Notes on a minibinder for an InaA family lipopolysaccharide kinase

The target is a lipopolysaccharide kinase InaA family protein from Aliarcobacter, possibly one domain of it.

Target sequence: MYTFFKKSKAQKSYEYALKINEFTPKPIGFIEFYKYGLLDESYFLSEKFDYNFTIREPLLDINFPNKNEILKSFAKFTFDLHQAGIFHFDYSPGNILIKEENNNFIFKIVDINRMKFFDLELDDRLKNFSKLWAKDDDLKIIIKEYAKFLKVDENELITRAINFSHKHKAKINLKKRLKGKKVVD

Starting binder, 69 residues: MAKTYWFRDFDGKLYKIPAEDLEDAEDLPDGGSEDITGFDEDGEELTVTMTKIPLEDLEELEEEEEEEE

This is the structural model for those sequences.
């Protein structure tokens, strides 16, 4: 008799971290608590990554130190992630940790319980930047650098990435207006 | 009675986590993280990041709308 076993999100996070390798802090394990035979709480354990900031800080502060170099390095990190066939469903600023070390920037992704692993097509790659909530000028810097690694014309990629970004912002802001919440840029 | 929890690193070494540190972790919001320190049998420390994994995906509403076909 074949029995199907559904894995918890904590178990999935552990397994995904093993597949993601160096792009995320080294996984240690997970802890699950059960109440009346049902999963009540779960935790994912990973190696402590002593980061200095997330991508949020350079994206919010036009005067952030080394902003342009950080955004270019981020483009390279994201290209390498995509080349490895890794798609993060929640590629938002708080999930992209940055450590500054000897004029280098080391990136790690977190909150990896929802990942897909496949050969990303161009649209998949560009949509992945949409949850950054980046201003258009910052997104242009990122995509211009990203395009160099793909060896394709940057103008088309920039236009498409900006359109995906605006579509995402418009979708979320519409939901907030329907709920009576404040709209963000 | 206080429970004692532990984790095992990739080399198989066991680290004990004080129960009070886990009780504080219950106050974490879903997706929140906190550093927690485990102790091996020799008293050596290993600090790990503990992330509370939501039972339900915090972005499930957006994902469901994007996956409608």
């Amino acid at each position: 008799m074949y029995t199907f076993f559904k894995k918890s999100k904590a178990q999935k996070s552990y397994e995904y971290a093993l597949k993601i390798n160096e792009f995320t802090p080294k996984p240690i394990g997970f802890i699950e608590f059960y109440k009346y035979g049902l999963l009540d709480e779960s935790y994912f354990l990973s190696e402590k990554f002593d980061y200095n900031f997330t991508i949020r800080e350079p994206l919010l502060d036009i005067n952030f130190p080394n902003k342009n170099e950080i955004l270019k390095s981020f483009a390279k990190f994201t290209f390498d992630l995509h080349q490895a066939g890794i798609f993060h469903f929640d590629y938002s600023p708080g999930n992209i940790l940055i450590k500054e070390e000897n004029n280098n920037f080391i990136f790690k992704i977190v909150d990896i319980n929802r990942m897909k692993f496949f050969d990303l097509e161009l649209d998949d790659r560009l949509k992945n930047f949409s949850k950054l909530w980046a201003k258009d000028d910052d997104l242009k810097i990122i995509i211009k650098e990203y395009a160099k690694f793909l060896k394709v014309d940057e103008n088309e990629l920039i236009t498409r990435a900006i359109n995906f970004s605006h579509k995402h912002k418009a979708k979320i802001n519409l939901k907030k207006r329907l709920k009576g919440k404040k709209v963000v840029d | 009675m206080a429970k004692t929890y532990w984790f095992r690193d990739f080399d198989g070494k066991l680290y004990k986590i004080p129960a009070e540190d886990l009780e504080d972790a219950e106050d974490l919001p879903d997706g929140g993280s906190e550093d927690i320190t485990g102790f091996d049998e020799d008293g050596e420390e290993l600090t790990v990041t503990m992330t509370k994994i939501p039972l339900e995906d915090l972005e499930e509403l957006e994902e469901e709308e994007e996956e409608e076909e």

Every structure here is a computed model, and every statement about binding is a prediction from a score of the modelled interface, not a measurement.

The starting design lays its strand 4 along the target strand that runs from Leu39 to Ser46, and the two backbones hydrogen-bond there. Beside this seam, the binder's Tyr5 and Phe7 rest on the target's Phe33, Ile28 and Leu45, while its Phe10 covers Leu18 and Lys26. The binder's acidic helix 2 and the loop before it offer Asp57, Glu59 and Glu63 to the target's Arg114. One awkward spot is binder Glu26, which sits near the target's Glu41, a like charge.

Round one tests Tyr5Met on strand 1 with Leu55Phe in the loop after strand 4. The calculation rates the pair level with the start, which remains the current lead. Met5 moves from the target's Phe33 to Ile31, and Phe55 keeps Leu39, gives up Asp40 and gains a backbone hydrogen bond to Lys9. One greasy side chain replaces another at both sites, which probably explains the small effect.

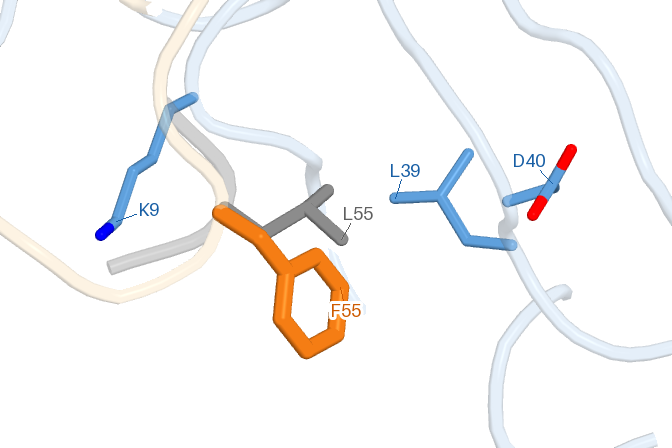
Close-up of Leu55Phe with target residues Lys9, Leu39 and Asp40; the old side chain is gray, the new one orange and the target blue. Here and below, any dashes link polar atoms that lie close in one sampled model; some don't hold up in repeat predictions, and the text doesn't count them.

Round two combines Trp6Lys on strand 1, Ile53His at the end of strand 4, and Leu55Pro. The combination is favored by the calculation and becomes the current lead. Residue 6 has no lasting contact before or after. Ile53 lay against the target's Lys9, Ala10, Tyr43 and Phe44; His53 keeps the first two, reaches Asn113 and hydrogen-bonds to Ser13. Pro55 still meets Asp40. The pose also shifts, and binder Asp9 now pairs with the target's Lys26. A polar ring may suit the mixed surface around residue 53 better than a purely greasy chain, though the mutations are not separated.

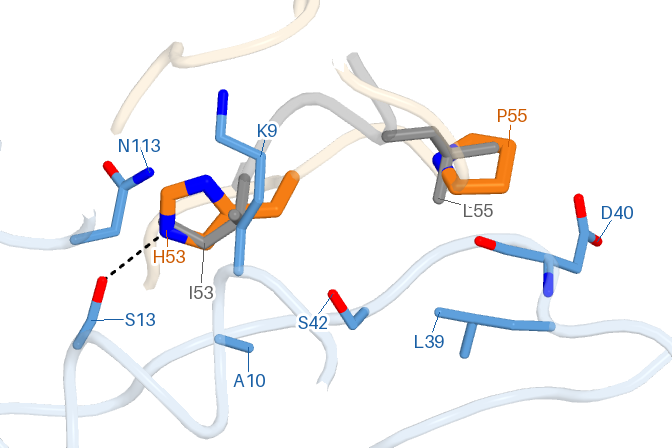
Close-up of Ile53His and Leu55Pro with target residues Lys9, Ala10, Ser13, Leu39, Asp40, Ser42 and Asn113.

Round three tries Leu46Val on strand 4 and returns residue 55 to leucine with Pro55Leu. Predicted affinity falls, so the current lead stays. Residue 46 has no lasting contact in either version. Leu55 trades the target's Asp40 for Leu39, and farther away binder Glu66 loses its salt bridge with Lys175. That lost charge pair may contribute to the drop.

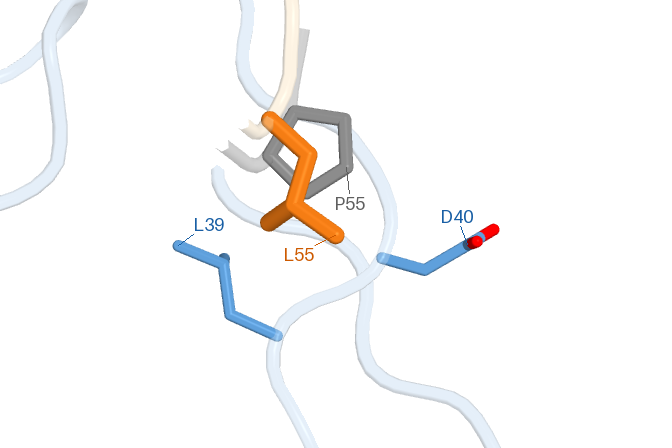
Close-up of Pro55Leu with target residues Leu39 and Asp40.

Round four pairs Leu22Met on helix 1 with Thr49Ala on strand 4. This is a poorer predicted binder, and the current lead is unchanged. Met22 still covers the target's Ile31, and Ala49 keeps its backbone hydrogen bonding with Ser46. The visible losses lie elsewhere, where binder Asp9 and Phe10 no longer press against Lys26. The contacts at the mutated sites do not explain the result.

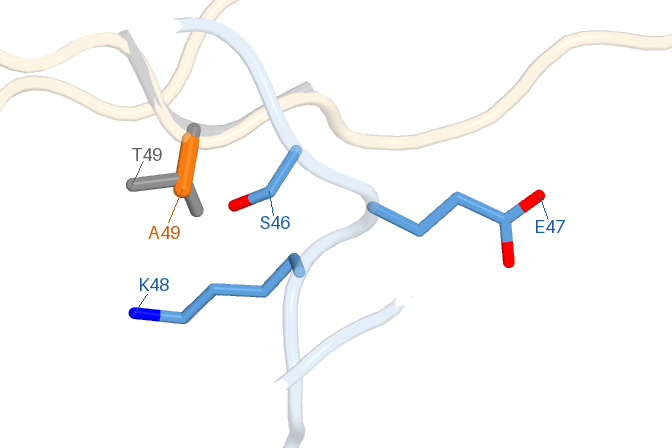
Close-up of Thr49Ala with target residues Ser46, Glu47 and Lys48.

Round five makes two loop mutations, Phe10Pro after strand 1 and Pro54Leu after strand 4. Predicted affinity rises sharply, and this design takes over as the current lead. Pro10 touches the same target residues as Phe10 did: Leu18, Lys26 and Pro27. Pro54 had only a loose hold near Lys9 and Asp40, whereas Leu54 makes a backbone hydrogen bond to Lys9 and rests on Glu41. Binder Asp30 and Glu59 also form new salt bridges with the target's Lys9 and Lys179. These opposite-charge pairs probably help, but the round cannot divide the credit between its mutations.

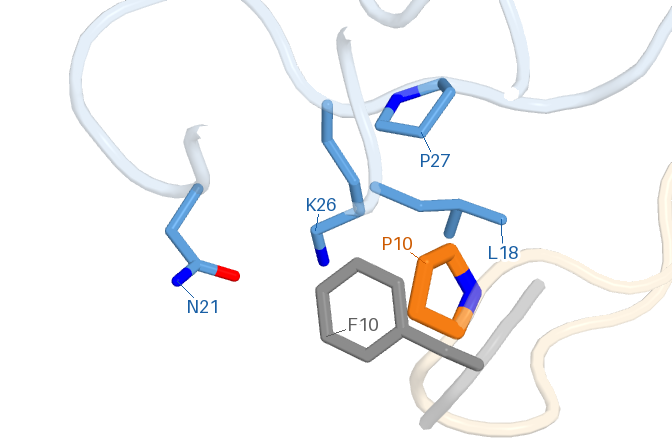
Close-up of Phe10Pro with target residues Leu18, Asn21, Lys26 and Pro27.

Round six brings Glu26Ser on helix 1 and Met50Val on strand 4. The result is expected to be a stronger binder and becomes the current lead. Ser26 sits loosely by the target's Glu41 and Tyr43, where Glu26 had no lasting contact. Val50 keeps Tyr43 but lets go of Leu45, which binder Ile17 now covers; binder Tyr5 returns to Phe33. Removing a negative charge from the neighborhood of Glu41 may help, although the smaller residue 50 could matter as well.

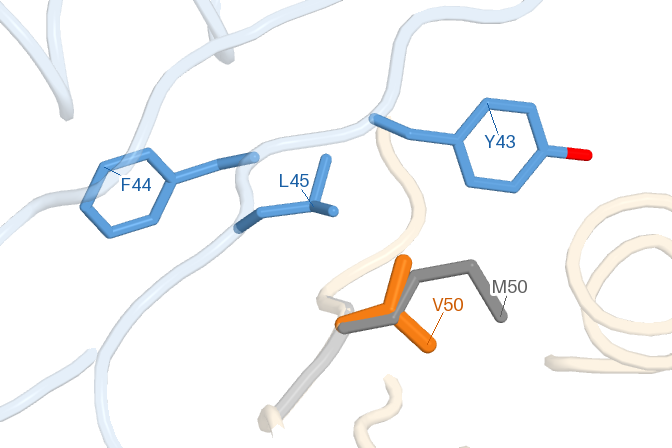
Close-up of Met50Val with target residues Tyr43, Phe44 and Leu45.

Round seven tests Leu22Tyr on helix 1 and Lys52Arg on strand 4. The pair is disfavored by the calculation, and the current lead holds. Arg52 keeps the salt bridge with the target's Glu41 and adds a hydrogen bond to Tyr43. Tyr22 leaves Phe33 for Ile31 and Leu45 while staying on Tyr43, and binder Tyr5 loses Phe33 too. The charge at residue 52 is preserved, so charge alone cannot account for the drop; the bulkier residue 22 is one possible cause.

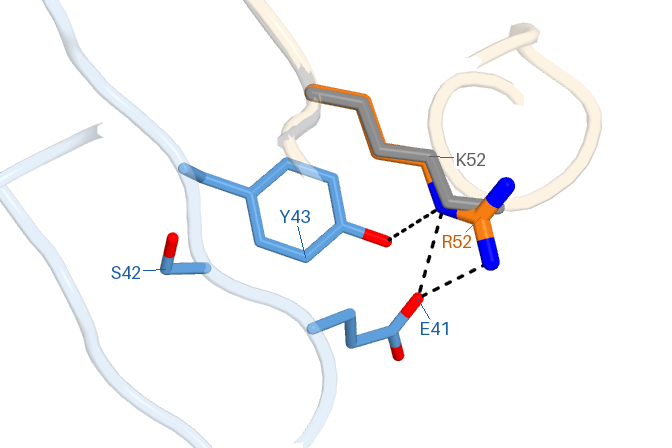
Close-up of Lys52Arg with target residues Glu41, Ser42 and Tyr43.

Round eight replaces three side chains: Thr4Ile and Phe7Leu on strand 1, and Glu62Leu on helix 2. Predicted affinity is essentially unchanged, and the current lead stays. Residues 4 and 62 have no lasting contact in either version. Leu7 gives up the target's Gly29 and Phe30 but holds Ile28, Ile31 and Leu45. A smaller greasy side chain seems able to serve this greasy patch.

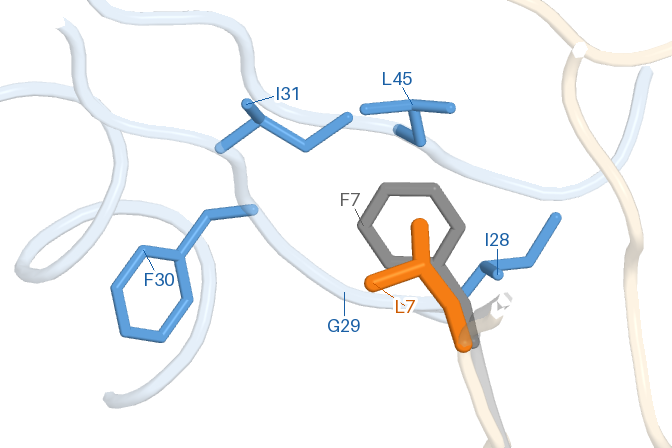
Close-up of Phe7Leu with target residues Ile28, Gly29, Phe30, Ile31 and Leu45.

Round nine brings back two earlier residues with Ser26Glu and Pro55Leu. It is expected to be a weaker binder, so the current lead is kept. Glu26 lies loosely by the target's Tyr43. Pro55 sat firmly on Leu39 and Asp40; Leu55 spreads more thinly over these, Thr3 and Lys9. A new salt bridge between binder Glu56 and Lys12 does not rescue the score. The looser fit at residue 55 and the restored negative charge on helix 1 are both plausible causes.

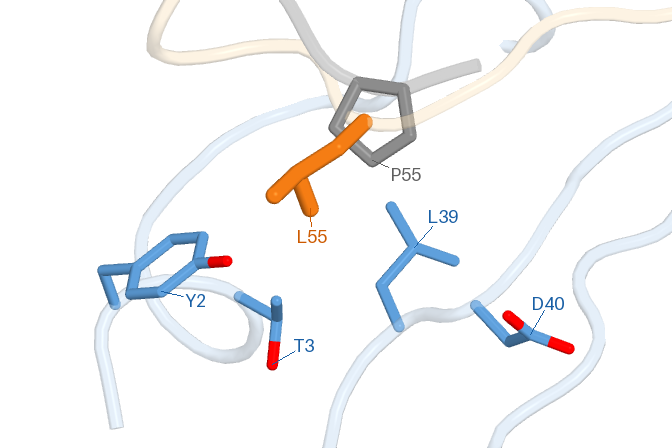
Close-up of Pro55Leu with target residues Tyr2, Thr3, Leu39 and Asp40.

Round ten removes two acids near the start of helix 2, through Glu56Pro and Glu59Gln. The calculation sees no real difference, and the current lead remains. Pro56 rests on the target's Lys9 just as Glu56 did, and residue 59 only grazes Lys179 in both versions. Neither acid held a firm salt bridge in the lead, which fits the flat result.

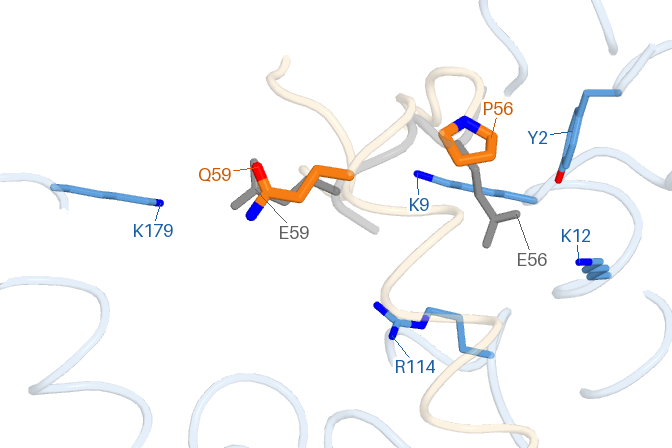
Close-up of Glu56Pro and Glu59Gln with target residues Tyr2, Lys9, Lys12, Arg114 and Lys179.

Round eleven goes further along helix 2 with Glu60Gly, Glu64Gln and Glu66Asp. As a predicted binder it is on a par with the current lead, which stays in place. Gly60 loses the salt bridge with the target's Lys9, Gln64 moves from Phe89 to Arg114, and the shorter Asp66 only skims Lys171 and Lys175. The helix carries many other acids, so losing some charge pairs may cost little.

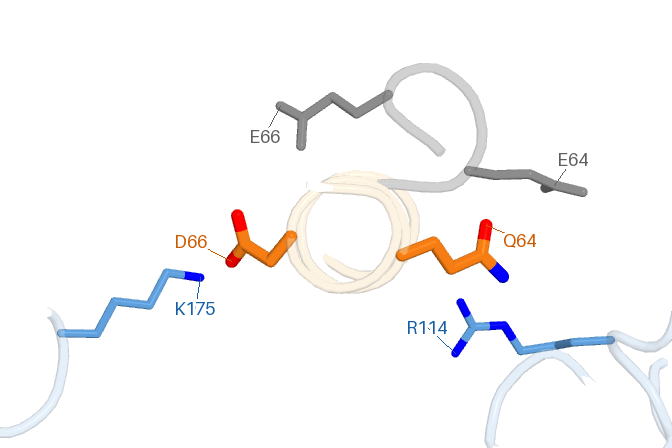
Close-up of Glu66Asp and Glu64Gln with target residues Arg114 and Lys175, the old binder laid onto the new pose.

Round twelve joins Phe7His, Leu22Tyr and His53Val. Predicted affinity falls steeply, and the current lead stands. His7 keeps the target's Ile31 and Leu45 but loses Ile28, Gly29 and Phe30. Tyr22 gains contacts, and Val53 adds Tyr43 and Phe44 to Lys9 and Ala10. Yet the pose shifts, and Lys9 loses both its salt bridge with binder Asp30 and its hydrogen bond with the backbone of Leu54. A more polar ring on the greasy patch is a likely cost, but the three mutations cannot be separated.

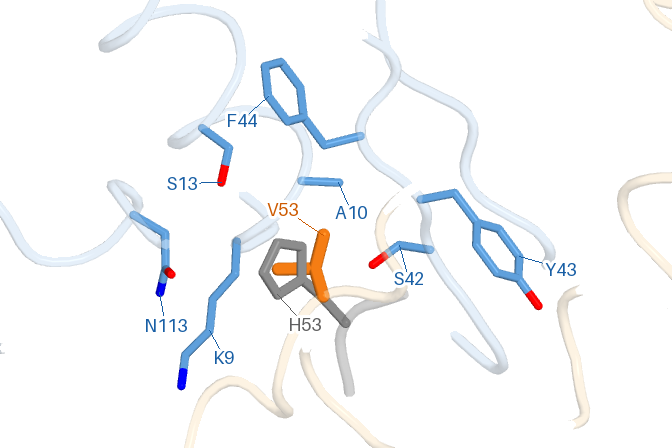
Close-up of His53Val with target residues Lys9, Ala10, Ser13, Ser42, Tyr43, Phe44 and Asn113.

Round thirteen tests Phe7Trp, Thr51Arg on strand 4 and Glu60Asp. The calculation places it level with the current lead, which is retained. Trp7 covers everything Phe7 did and hydrogen-bonds to the backbone of the target's Phe30. Arg51 keeps the backbone pairing with Phe44 and reaches Val110 and Asp111, while Asp60 still pairs with Lys9. The main contacts survive, in keeping with the unchanged score.

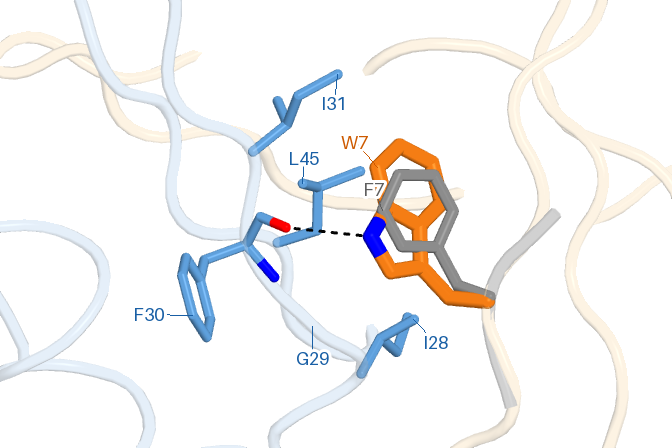
Close-up of Phe7Trp with target residues Ile28, Gly29, Phe30, Ile31 and Leu45.

Round fourteen puts Asp9Trp on strand 1 beside Thr47Glu on strand 4. This is a much poorer predicted binder, and the current lead stays. Glu47 holds on to the target's Lys48 and adds backbone hydrogen bonding there. Trp9 still lies on Ile28 but cannot replace the salt bridge between Asp9 and Lys26, and binder Asp11 loses its own bridge to that lysine. The missing negative charge is the likeliest reason.

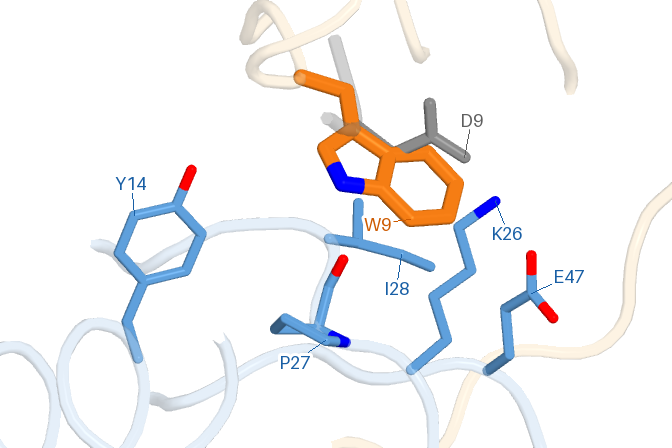
Close-up of Asp9Trp with target residues Tyr14, Lys26, Pro27, Ile28 and Glu47.

Round fifteen changes strand 4 twice, with Thr47Lys and Lys52Glu. The design is disfavored by the calculation and does not displace the current lead. Lys47 stays against the target's Lys48, a like charge. Glu52 still touches Tyr43, but the salt bridge with Glu41 gives way to two acids side by side. Repulsion at either site could explain the loss.

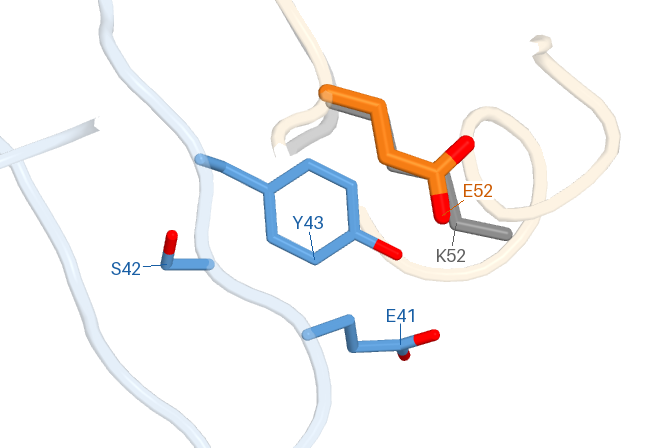
Close-up of Lys52Glu with target residues Glu41, Ser42 and Tyr43.

Round sixteen combines Arg8Ile and Asp9Ile on strand 1 with Thr47Gln. Predicted affinity drops heavily, leaving the current lead in place. Ile8 gains the target's Ile31 and Leu45, and Gln47 keeps Lys48 with added backbone hydrogen bonding. Ile9, however, has no lasting contact, and the salt bridge to Lys26 is gone. Once more the lost charge is a reasonable suspect, not a proven one.

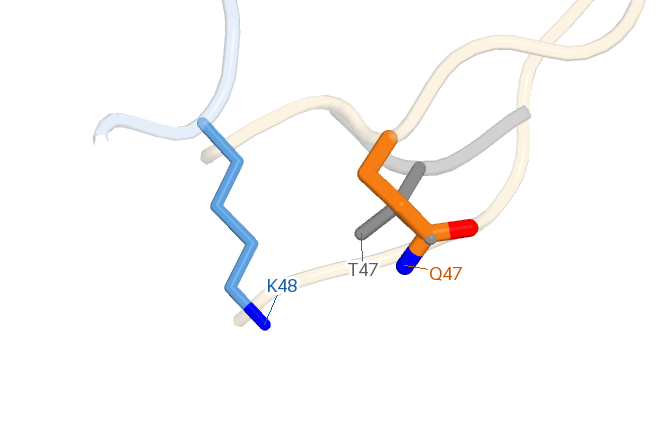
Close-up of Thr47Gln with target residue Lys48.

The overall best is therefore the round six design, predicted to bind far better than the start. It carries Trp6Lys, Phe10Pro, Glu26Ser, Met50Val, Ile53His, Pro54Leu and Leu55Pro.

Final sequence: MAKTYKFRDPDGKLYKIPAEDLEDASDLPDGGSEDITGFDEDGEELTVTVTKHLPEDLEELEEEEEEEE

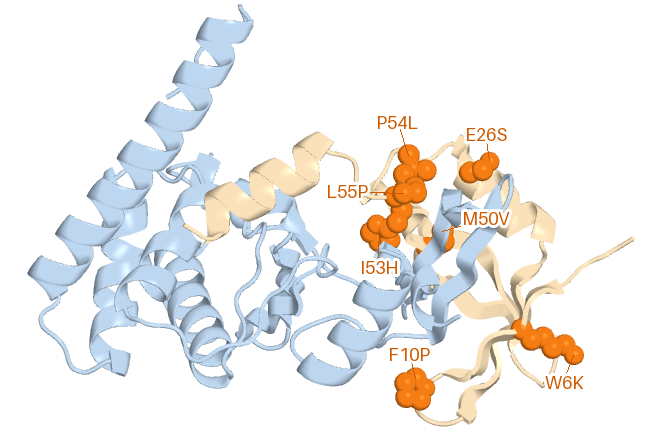
The whole final complex, target pale blue and binder pale orange, with the side chains that differ from the start shown as orange spheres.

What the predictions favor is a strand paired with the target's edge from Ser42 to Ser46, flanked by greasy contacts and well-placed charges. Residue 7 wants a large greasy side chain over Ile28, Ile31 and Leu45: phenylalanine, leucine and tryptophan score alike, while histidine appears only in a much weaker combination. Residue 22 is best left as leucine, since methionine and tyrosine occur only in losing combinations. Residue 9 should stay acidic to meet Lys26; both greasy replacements coincide with large losses, though residue 47 changes each time as well. Residue 52 favors lysine opposite Glu41. Glutamate there invites repulsion, and even arginine comes with a loss, though never tested alone. Histidine at 53, leucine at 54 and proline at 55 all belong to the best design, and returning 55 to leucine accompanies a loss both times. Near Glu41, serine at residue 26 looks safer than glutamate. On helix 2, acids suit the target's many lysines and Arg114, but several can be changed without a predicted penalty, so the strand contacts deserve protection first.